Editing a nanobody against a SnoaL-like protein

The target is a SnoaL-like domain-containing protein from Lujinxingia.

Target sequence: MSMSAKDFLRAYNDAFIEPDVDFLVSHTSEDIRWEMVGETVIEGRAAFQEALSQMEGSTTLEMNVDTLYVTDGRGTVSGTMRTLSALGEEYHFAFCDLYEFEGDSELRVTKLTAYVITLTET

Starting nanobody, numbered sequentially along the chain: QVQLQESGGGLEQPGGSLRLSCATSGVSYIINELGWYRQAPGKQRELVATFTEGGKIEYADFVEGRFTISRDNAKNTVYLQMNGLRPEDTAVYYCHAKMSHPRIGLTFDYWGQGTQVTVSS

In silico complex, binder last:
């Protein structure tokens, strides 16, 4: 029995924490479109994998998922994160990621549109 | 959008001093390197000094102890104190930041507009 779409999206989102590169790449389509809104667009699984391999020196300290919705091959995950930079500085972010995925017995992400906003401490 | 704004360049005599400043502003990702490069006419851009992993500071060999990089975390400003200036230090000095996206780790290099340092010969 295959993983539900909701469980898949939760697992995919969680895989970014360490990250679990093998899981992410194996569940991402060859023609993936990843948009970092306001910054750039990455096209293709090879470029996606290369980006993951370049994660150095920063550490996820905390991730809280506030919202997770899935319907008809589309999903939304939103929440907050705290990270520690290579320079030893803490960052606090809000994120909202829009997903499209395909498949039936094994799901793969085909599009990821990411919104990220730096939060200030008050 | 991330912006890096340099200031403090100018004309100096050999042996003189200048202090460069770079303020970071706008929406920023995770800053993993922050520092200074320079480019003289007809040459490639080269490292001068940078903060890197573990808060470590790297200086180019040509600095020879004459320059000091420092930082004010509260204002996201990096400085380059330049002492013992020489004519060969004449160049455009650029602020540089290497940042990464929090979700996937893709890195970006951001550059300021540059500030001219001229040391008379």
């Amino acid at each position: 029995m295959s993983m539900s779409a909701k469980d898949f999206l939760r697992a995919y989102n969680d895989a970014f924490i360490e990250p679990d590169v093998d899981f992410l790449v194996s569940h991402t389509s060859e023609d993936i479109r990843w948009e970092m809104v306001g910054e750039t667009v990455i096209e293709g699984r090879a470029a996606f994998q290369e980006a993951l391999s370049q994660m150095e020196g920063s550490t996820t300290l905390e991730m809280n998922v506030d919202t997770l919705y899935v319907t008809d091959g589309r999903g939304t995950v939103s929440g907050t994160m705290r990270t520690l930079s290579a320079l030893g500085e803490e960052y606090h972010f809000a994120f909202c990621d829009l997903y499209e995925f395909e498949g039936d017995s094994e799901l793969r992400v085909t599009k990821l549109t990411a919104y990220v906003i730096t939060l200030t401490e008050t | 959008q991330v912006q890096l704004q340099e200031s403090g360049g100018g004309l100096e005599q050999p042996g003189g001093s200048l202090r460069l400043s770079c303020a970071t502003s706008g929406v920023s990702y995770i800053i993993n390197e922050l520092g200074w490069y320079r480019q003289a006419p007809g040459k490639q851009r080269e490292l001068v000094a940078t903060f890197t992993e573990g808060g470590k500071i790297e200086y180019a060999d040509f600095v020879e102890g004459r320059f000091t990089i420092s930082r004010d975390n509260a204002k996201n400003t990096v400085y380059l104190q330049m002492n013992g200036l020489r004519p060969e230090d004449t160049a455009v000095y650029y602020c540089h930041a290497k940042m990464s996206h929090p979700r996937i780790g893709l890195t970006f290099d951001y550059w300021g507009q540059g500030t001219q340092v001229t040391v008379s010969s």

All structures here are computed, and the effect of each edit is inferred from those predictions rather than measured.

Problem: What happens when the nanobody's CDR1 takes Ser28 to Thr and Ile31 to Val?

Solution: The candidate ranks about level with the start, which remains the working design. Position 28 still hydrogen-bonds to target Thr118, and position 31 to target Tyr91. Both bonds involve backbone, which may explain why similar side chains make little difference.

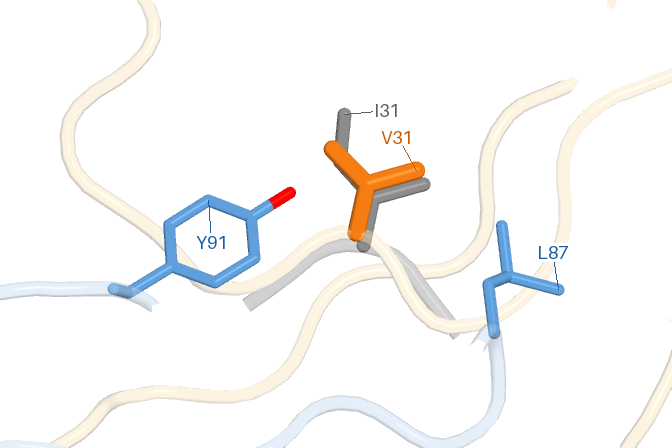
Ile31 to Val near target Leu87 and Tyr91, with the old side chain gray, the new one orange and target residues blue. These views use one predicted model apiece and draw its polar contacts as dashes; the discussion ignores those that don't recur across predictions.

Problem: How does the nanobody fare with Asn32 to Trp in CDR1, Thr52 to Val in CDR2 and Arg103 to Trp in CDR3?

Solution: It ranks far lower, with no reliable binding pose. In the working design, Asn32 hydrogen-bonds to the backbone of target Ala86, while Thr52 only grazes that loop. Arg103 hydrogen-bonds to target Asn13, lies against Phe95 and forms a salt bridge with Asp97. Tryptophan is bulky and uncharged, so either replacement could be disruptive.

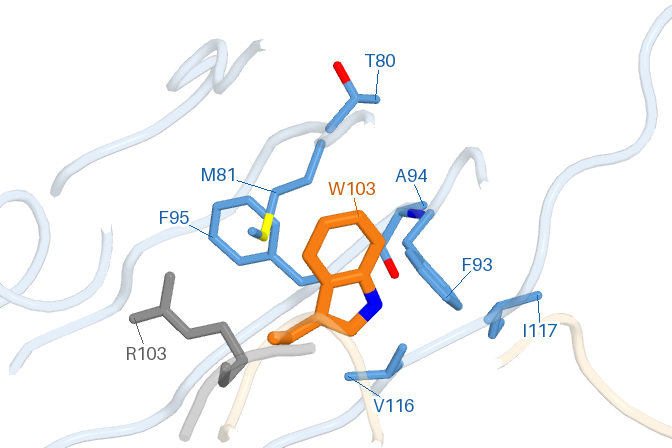
Arg103 to Trp, laid onto the earlier pose, near target Met81, Phe93, Phe95 and Val116.

Problem: What about Ile30 to Leu in CDR1, with Ser100 to Ala and Tyr110 to Phe in CDR3?

Solution: The combination is computed to be unfavorable. Ile30 nestles among target Ser58, Thr83, Ser85, Tyr91 and Phe93, whereas leucine, branching farther from the backbone, keeps only Ser85 and Tyr91. Phe110 lacks the hydroxyl that bonded to target Glu39. Position 100 remains marginal, so the other losses look more relevant.

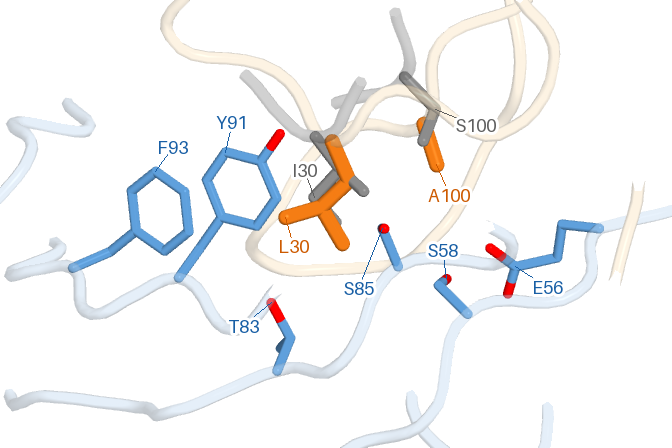
Ile30 to Leu and Ser100 to Ala near target Glu56, Ser58, Thr83, Ser85, Tyr91 and Phe93.

Problem: How do Tyr29 to Phe and Asn32 to Arg, both in CDR1, compare with the working design?

Solution: They are computed to be strongly unfavorable, and the nanobody cannot be placed with confidence. Tyr29 rests against target Glu39, a contact phenylalanine could plausibly keep. A long, charged arginine may fit poorly where compact Asn32 meets target Ala86, though the edits are not separated here.

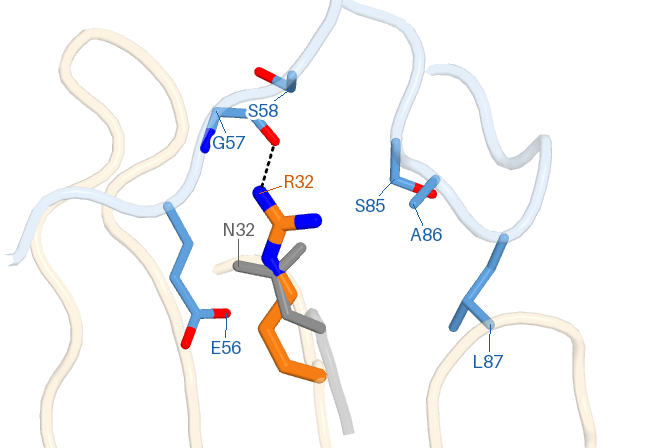
Asn32 to Arg near target Glu56, Gly57, Ser85, Ala86 and Leu87.

Problem: What follows from Ser28 to Arg and Ile30 to Pro in CDR1?

Solution: This candidate ranks lower. Arg28 retains the backbone bond to target Thr118, but Pro30 gives up target Ser58 and Thr83, and neighboring Ile31 loses its bond to target Tyr91. Proline restricts the backbone and may bend the loop out of register. A new salt bridge from nanobody Lys98 to target Glu56 evidently does not compensate.

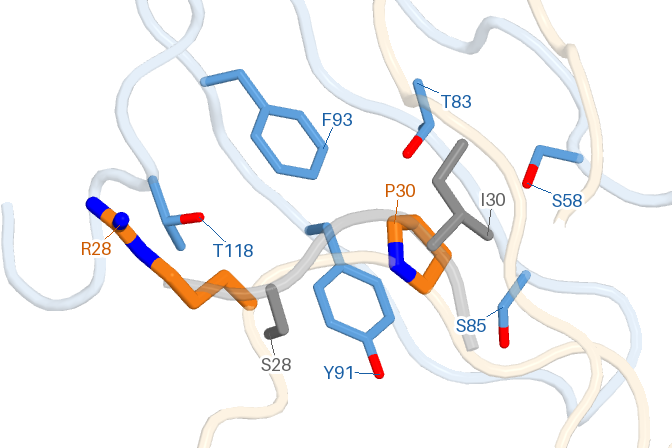
Ile30 to Pro and Ser28 to Arg near target Ser58, Thr83, Tyr91, Phe93 and Thr118.

Problem: What is the effect of Tyr29 to Phe in CDR1 with Leu106 to Ile in CDR3?

Solution: The pair is computed to be favorable, and both edits enter the working design. Phe29 still rests on target Glu39. Leu106 touched target Met36, Ile42 and Ala51, while isoleucine reaches Trp34, Ala51, Leu52 and Met55. Nanobody Thr107 gains hydrogen bonding to the backbone of target Gln54, although Ser28 loses its bond to target Thr118.

A better seating of CDR3 in this hydrophobic patch is a plausible cause, but neither edit is tested alone. Since Phe29 is tolerated here, Arg32 becomes the likelier source of the earlier pair's trouble.

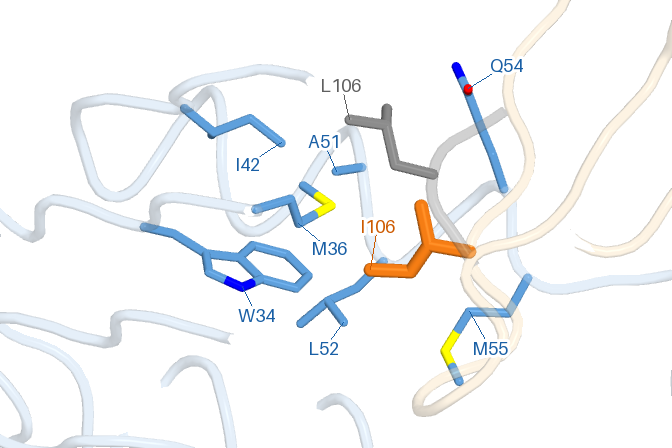
Leu106 to Ile near target Trp34, Met36, Ile42, Ala51, Leu52 and Met55.

Problem: How do Glu53 to Asp and Gly54 to Lys in CDR2 fare alongside Ile104 to Arg in CDR3?

Solution: Together they rank much lower. Position 53 stays peripheral, and Lys54 preserves the backbone bond to target Ala86. Arg104 keeps isoleucine's contacts with target Phe16 and Trp34 and adds a salt bridge to Asp97. Small losses in CDR1 hardly explain the drop. Burying another positive charge beside nanobody Arg103 may be costly, as may replacing a flexible glycine.

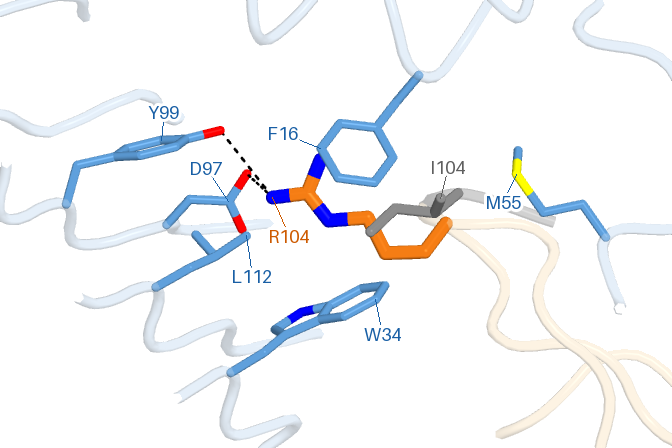
Ile104 to Arg near target Phe16, Trp34, Met55 and Asp97.

Problem: What comes of Gly54 to Ser in CDR2 and Ser100 to Asn in CDR3?

Solution: These edits are computed to be unfavorable. Ser54 holds the backbone bond to target Ala86. Ser100, which hydrogen-bonds to target Ser58 in the working design, gives way to an asparagine that bonds to the backbone of target Glu56. Nanobody Thr107 loses its backbone pairing with target Gln54, suggesting that CDR3 shifts.

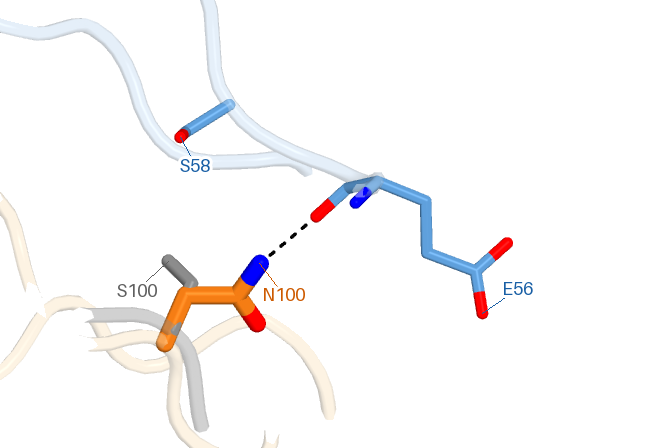
Ser100 to Asn near target Glu56 and Ser58.

Problem: What if CDR2 takes Glu53 to Tyr, while CDR3 takes Arg103 to Leu and Ile106 to Phe?

Solution: The candidate ranks far lower and has no dependable pose. Glu53 had little contact to lose. Leucine could suit target Met81 and Phe95, which flank Arg103, but cannot replace its bonds to target Asn13 and Asp97. Phenylalanine may also crowd Ile106's patch beside target Trp34.

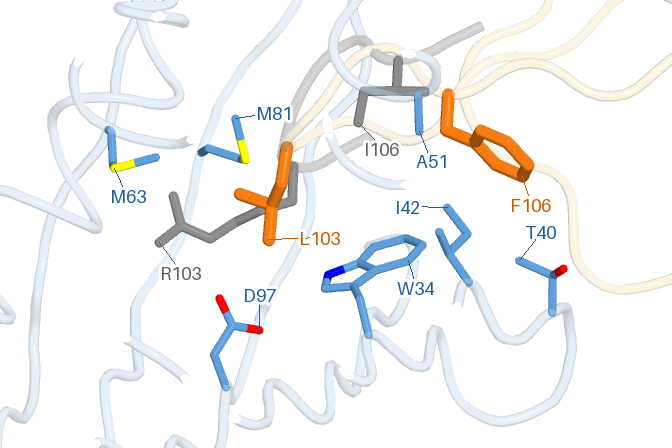
Arg103 to Leu and Ile106 to Phe near target Trp34, Ala51, Met81 and Asp97.

Problem: How does CDR3 respond to Pro102 to Val and Arg103 to Asn?

Solution: The change is computed to be very unfavorable, leaving the pose uncertain. Pro102 sits against target Phe93 and Val116 and probably stiffens the loop, which valine would do less well. Asparagine is polar but much shorter than arginine, and it has no charge to pair with target Asp97.

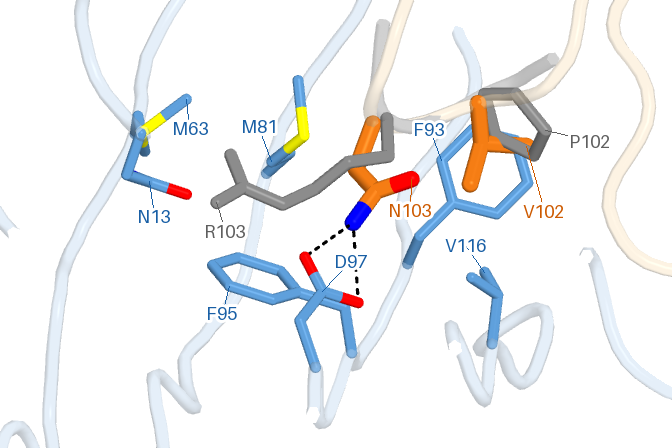
Arg103 to Asn and Pro102 to Val near target Asn13, Phe93, Phe95, Asp97 and Val116.

Problem: Where do Leu34 to Ile in CDR1, plus His101 to Tyr and Ile104 to Thr in CDR3, leave the nanobody?

Solution: It ranks higher, and the working design takes all three edits. Position 34 has no consistent target contact before or after. Tyr101 keeps histidine's contacts with target Met36 and Val116 and extends to Ala114, so its larger ring may cover this nonpolar strand surface better.

Thr104, branched like isoleucine but smaller, still meets target Phe16 and Trp34. Nanobody Thr107 adds a hydrogen bond to the backbone of target Glu56. The credit belongs to the set as a whole.

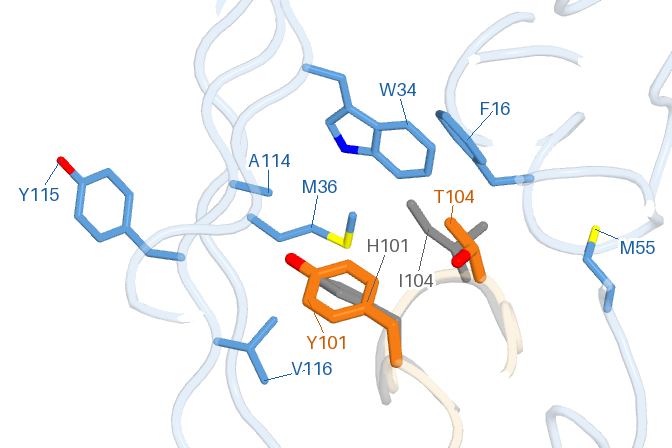
His101 to Tyr and Ile104 to Thr near target Phe16, Trp34, Met36, Ala114 and Val116.

Problem: What do Pro102 to Ile and Arg103 to Gln do in CDR3?

Solution: They send the candidate far lower in rank. Ile102 keeps target Phe93 but trades Val116 for Tyr91. Gln103 hydrogen-bonds to target Asp97, yet the salt bridge is gone, along with the contacts to Asn13, Met81 and Phe95. Nanobody Ile31 and Thr107 also lose hydrogen bonds. A neutral amide seems a poor substitute, though removing proline may contribute.

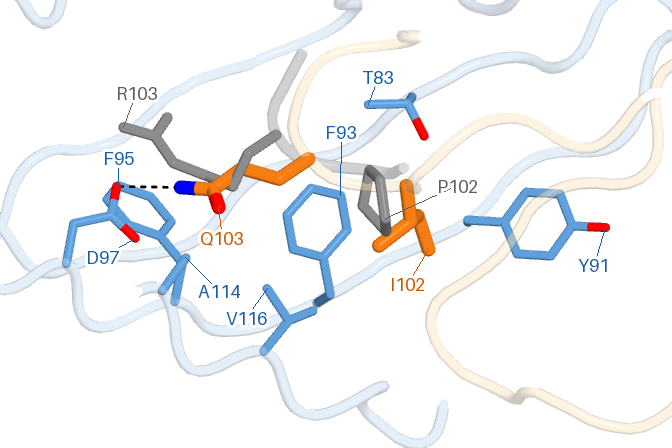
Arg103 to Gln and Pro102 to Ile near target Tyr91, Phe93, Phe95, Asp97 and Val116.

Problem: How does Ile30 to Pro in CDR1 fare with Gly54 to Ile in CDR2?

Solution: This pairing is computed to be strongly unfavorable. Pro30 again loses target Ser58 and Thr83, and the bonds from nanobody Ile31 to target Tyr91 and from Asn32 to target Ala86 disappear. Ile54 keeps its backbone bond and adds contact with target Leu87, but its bulk may further disturb the neighboring CDR1.

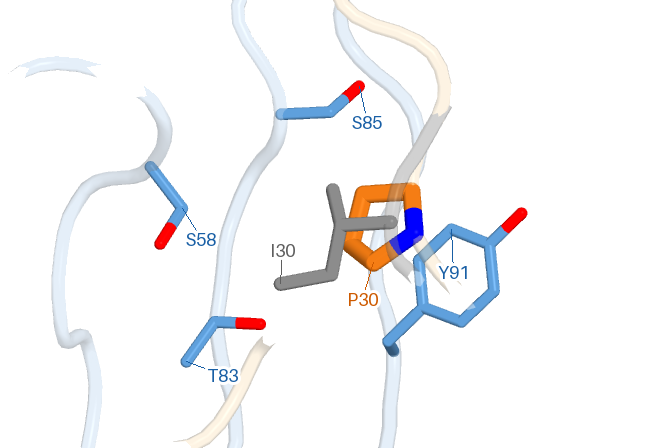
Ile30 to Pro near target Ser58, Thr83, Ser85 and Tyr91.

Problem: What about Val27 to Pro in CDR1, with Phe108 to Gly and Tyr110 to Arg in CDR3?

Solution: The result ranks lower. Position 27 only skims the target either way. Arg110 turns the hydrogen bond with target Glu39 into a salt bridge, but Gly108 abandons the ring's packing against target Met36 and Thr40. Nanobody Thr107 also loses bonds to target Gln54 and Glu56, consistent with a looser loop.

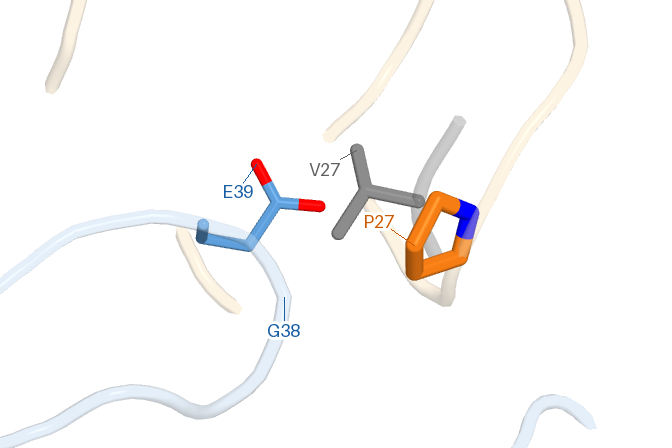
Val27 to Pro near target Gly38 and Glu39.

Problem: What happens with Asn32 to Thr in CDR1, Glu53 to Tyr in CDR2 and Tyr101 to Leu in CDR3?

Solution: The trio is computed to be highly unfavorable, and no convincing pose emerges. Threonine may not reproduce Asn32's bond to target Ala86, and leucine may cover less of target Met36, Ala114 and Val116 than Tyr101 does. Tyr53 appears in both this and an earlier poorly placed candidate, so it cannot be cleared.

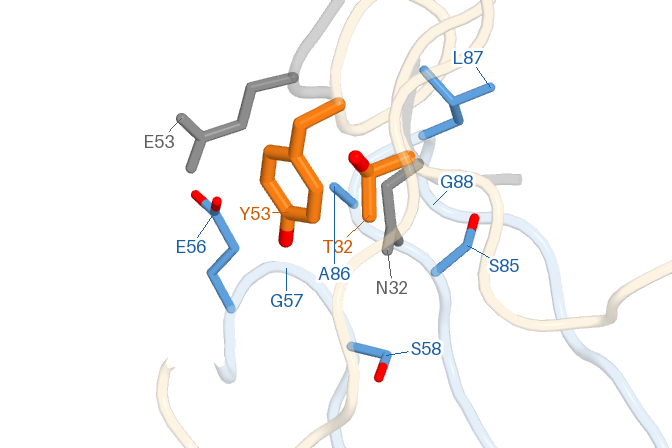
Asn32 to Thr and Glu53 to Tyr, laid onto the earlier pose, near target Gly57, Ala86 and Leu87.

Problem: How do Phe29 to Tyr and Ile31 to Ala in CDR1 combine with Arg103 to Lys in CDR3?

Solution: The candidate ranks lower. Tyr29 adds a hydrogen bond to target Glu39, and Ala31 keeps the backbone bond to target Tyr91 while adding one to Ser85. Lys103 preserves the links to target Asn13 and Asp97, and the drop is milder than with any uncharged replacement, hinting that charge matters. Nanobody Thr107's loosened hold on target Gln54 and Glu56 may account for some of the decline.

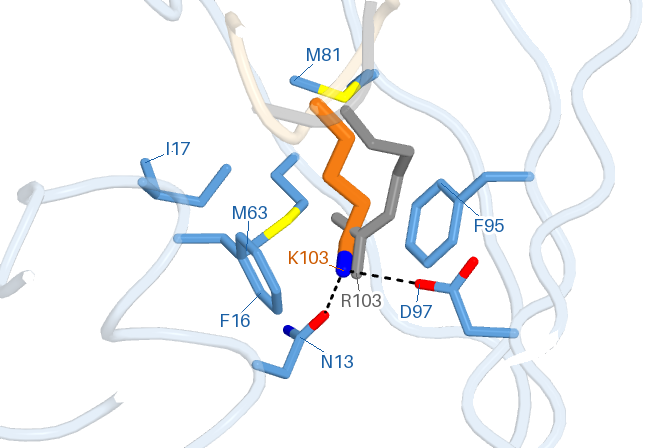
Arg103 to Lys near target Asn13, Met81, Phe95 and Asp97.

The best design overall carries Tyr29 to Phe, Leu34 to Ile, His101 to Tyr, Ile104 to Thr and Leu106 to Ile. It ranks higher than the start, and its interface is predicted with moderate confidence.

Final sequence: QVQLQESGGGLEQPGGSLRLSCATSGVSFIINEIGWYRQAPGKQRELVATFTEGGKIEYADFVEGRFTISRDNAKNTVYLQMNGLRPEDTAVYYCHAKMSYPRTGITFDYWGQGTQVTVSS

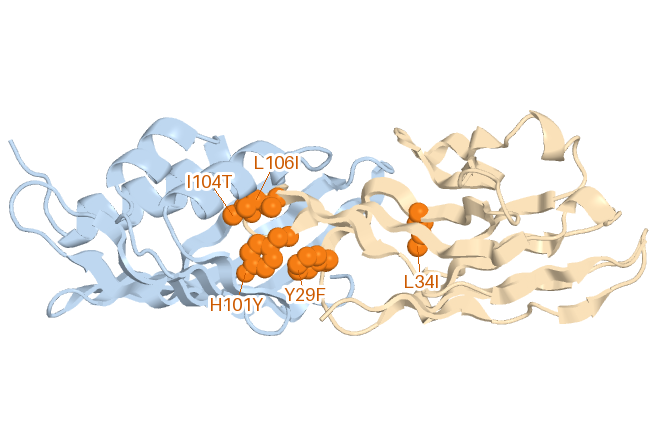
The final complex, with the target pale blue, the nanobody pale orange and side chains that differ from the start as orange spheres.

The predictions favor a CDR3 with a long, positive side chain at 103, preferably arginine, reaching target Asn13 and Asp97. Around it they favor proline at 102, tyrosine at 101 over target Met36 and Val116, compact threonine at 104, and isoleucine at 106 between target Trp34 and Leu52. Thr107 holds the target backbone at Gln54 and Glu56, while Phe108 covers target Met36 and Tyr110 bonds to target Glu39.

Elsewhere, they favor an aromatic ring at 29, isoleucine at 30 against target Thr83 and Tyr91, and Asn32 and Gly54 beside target Ala86. Because edits come in groups, these preferences remain inferences. The computed results argue against neutralizing 103, replacing Asn32, putting proline at 30, or adding bulk at 54 or charge at 104, and show that a new salt bridge need not raise a design's rank.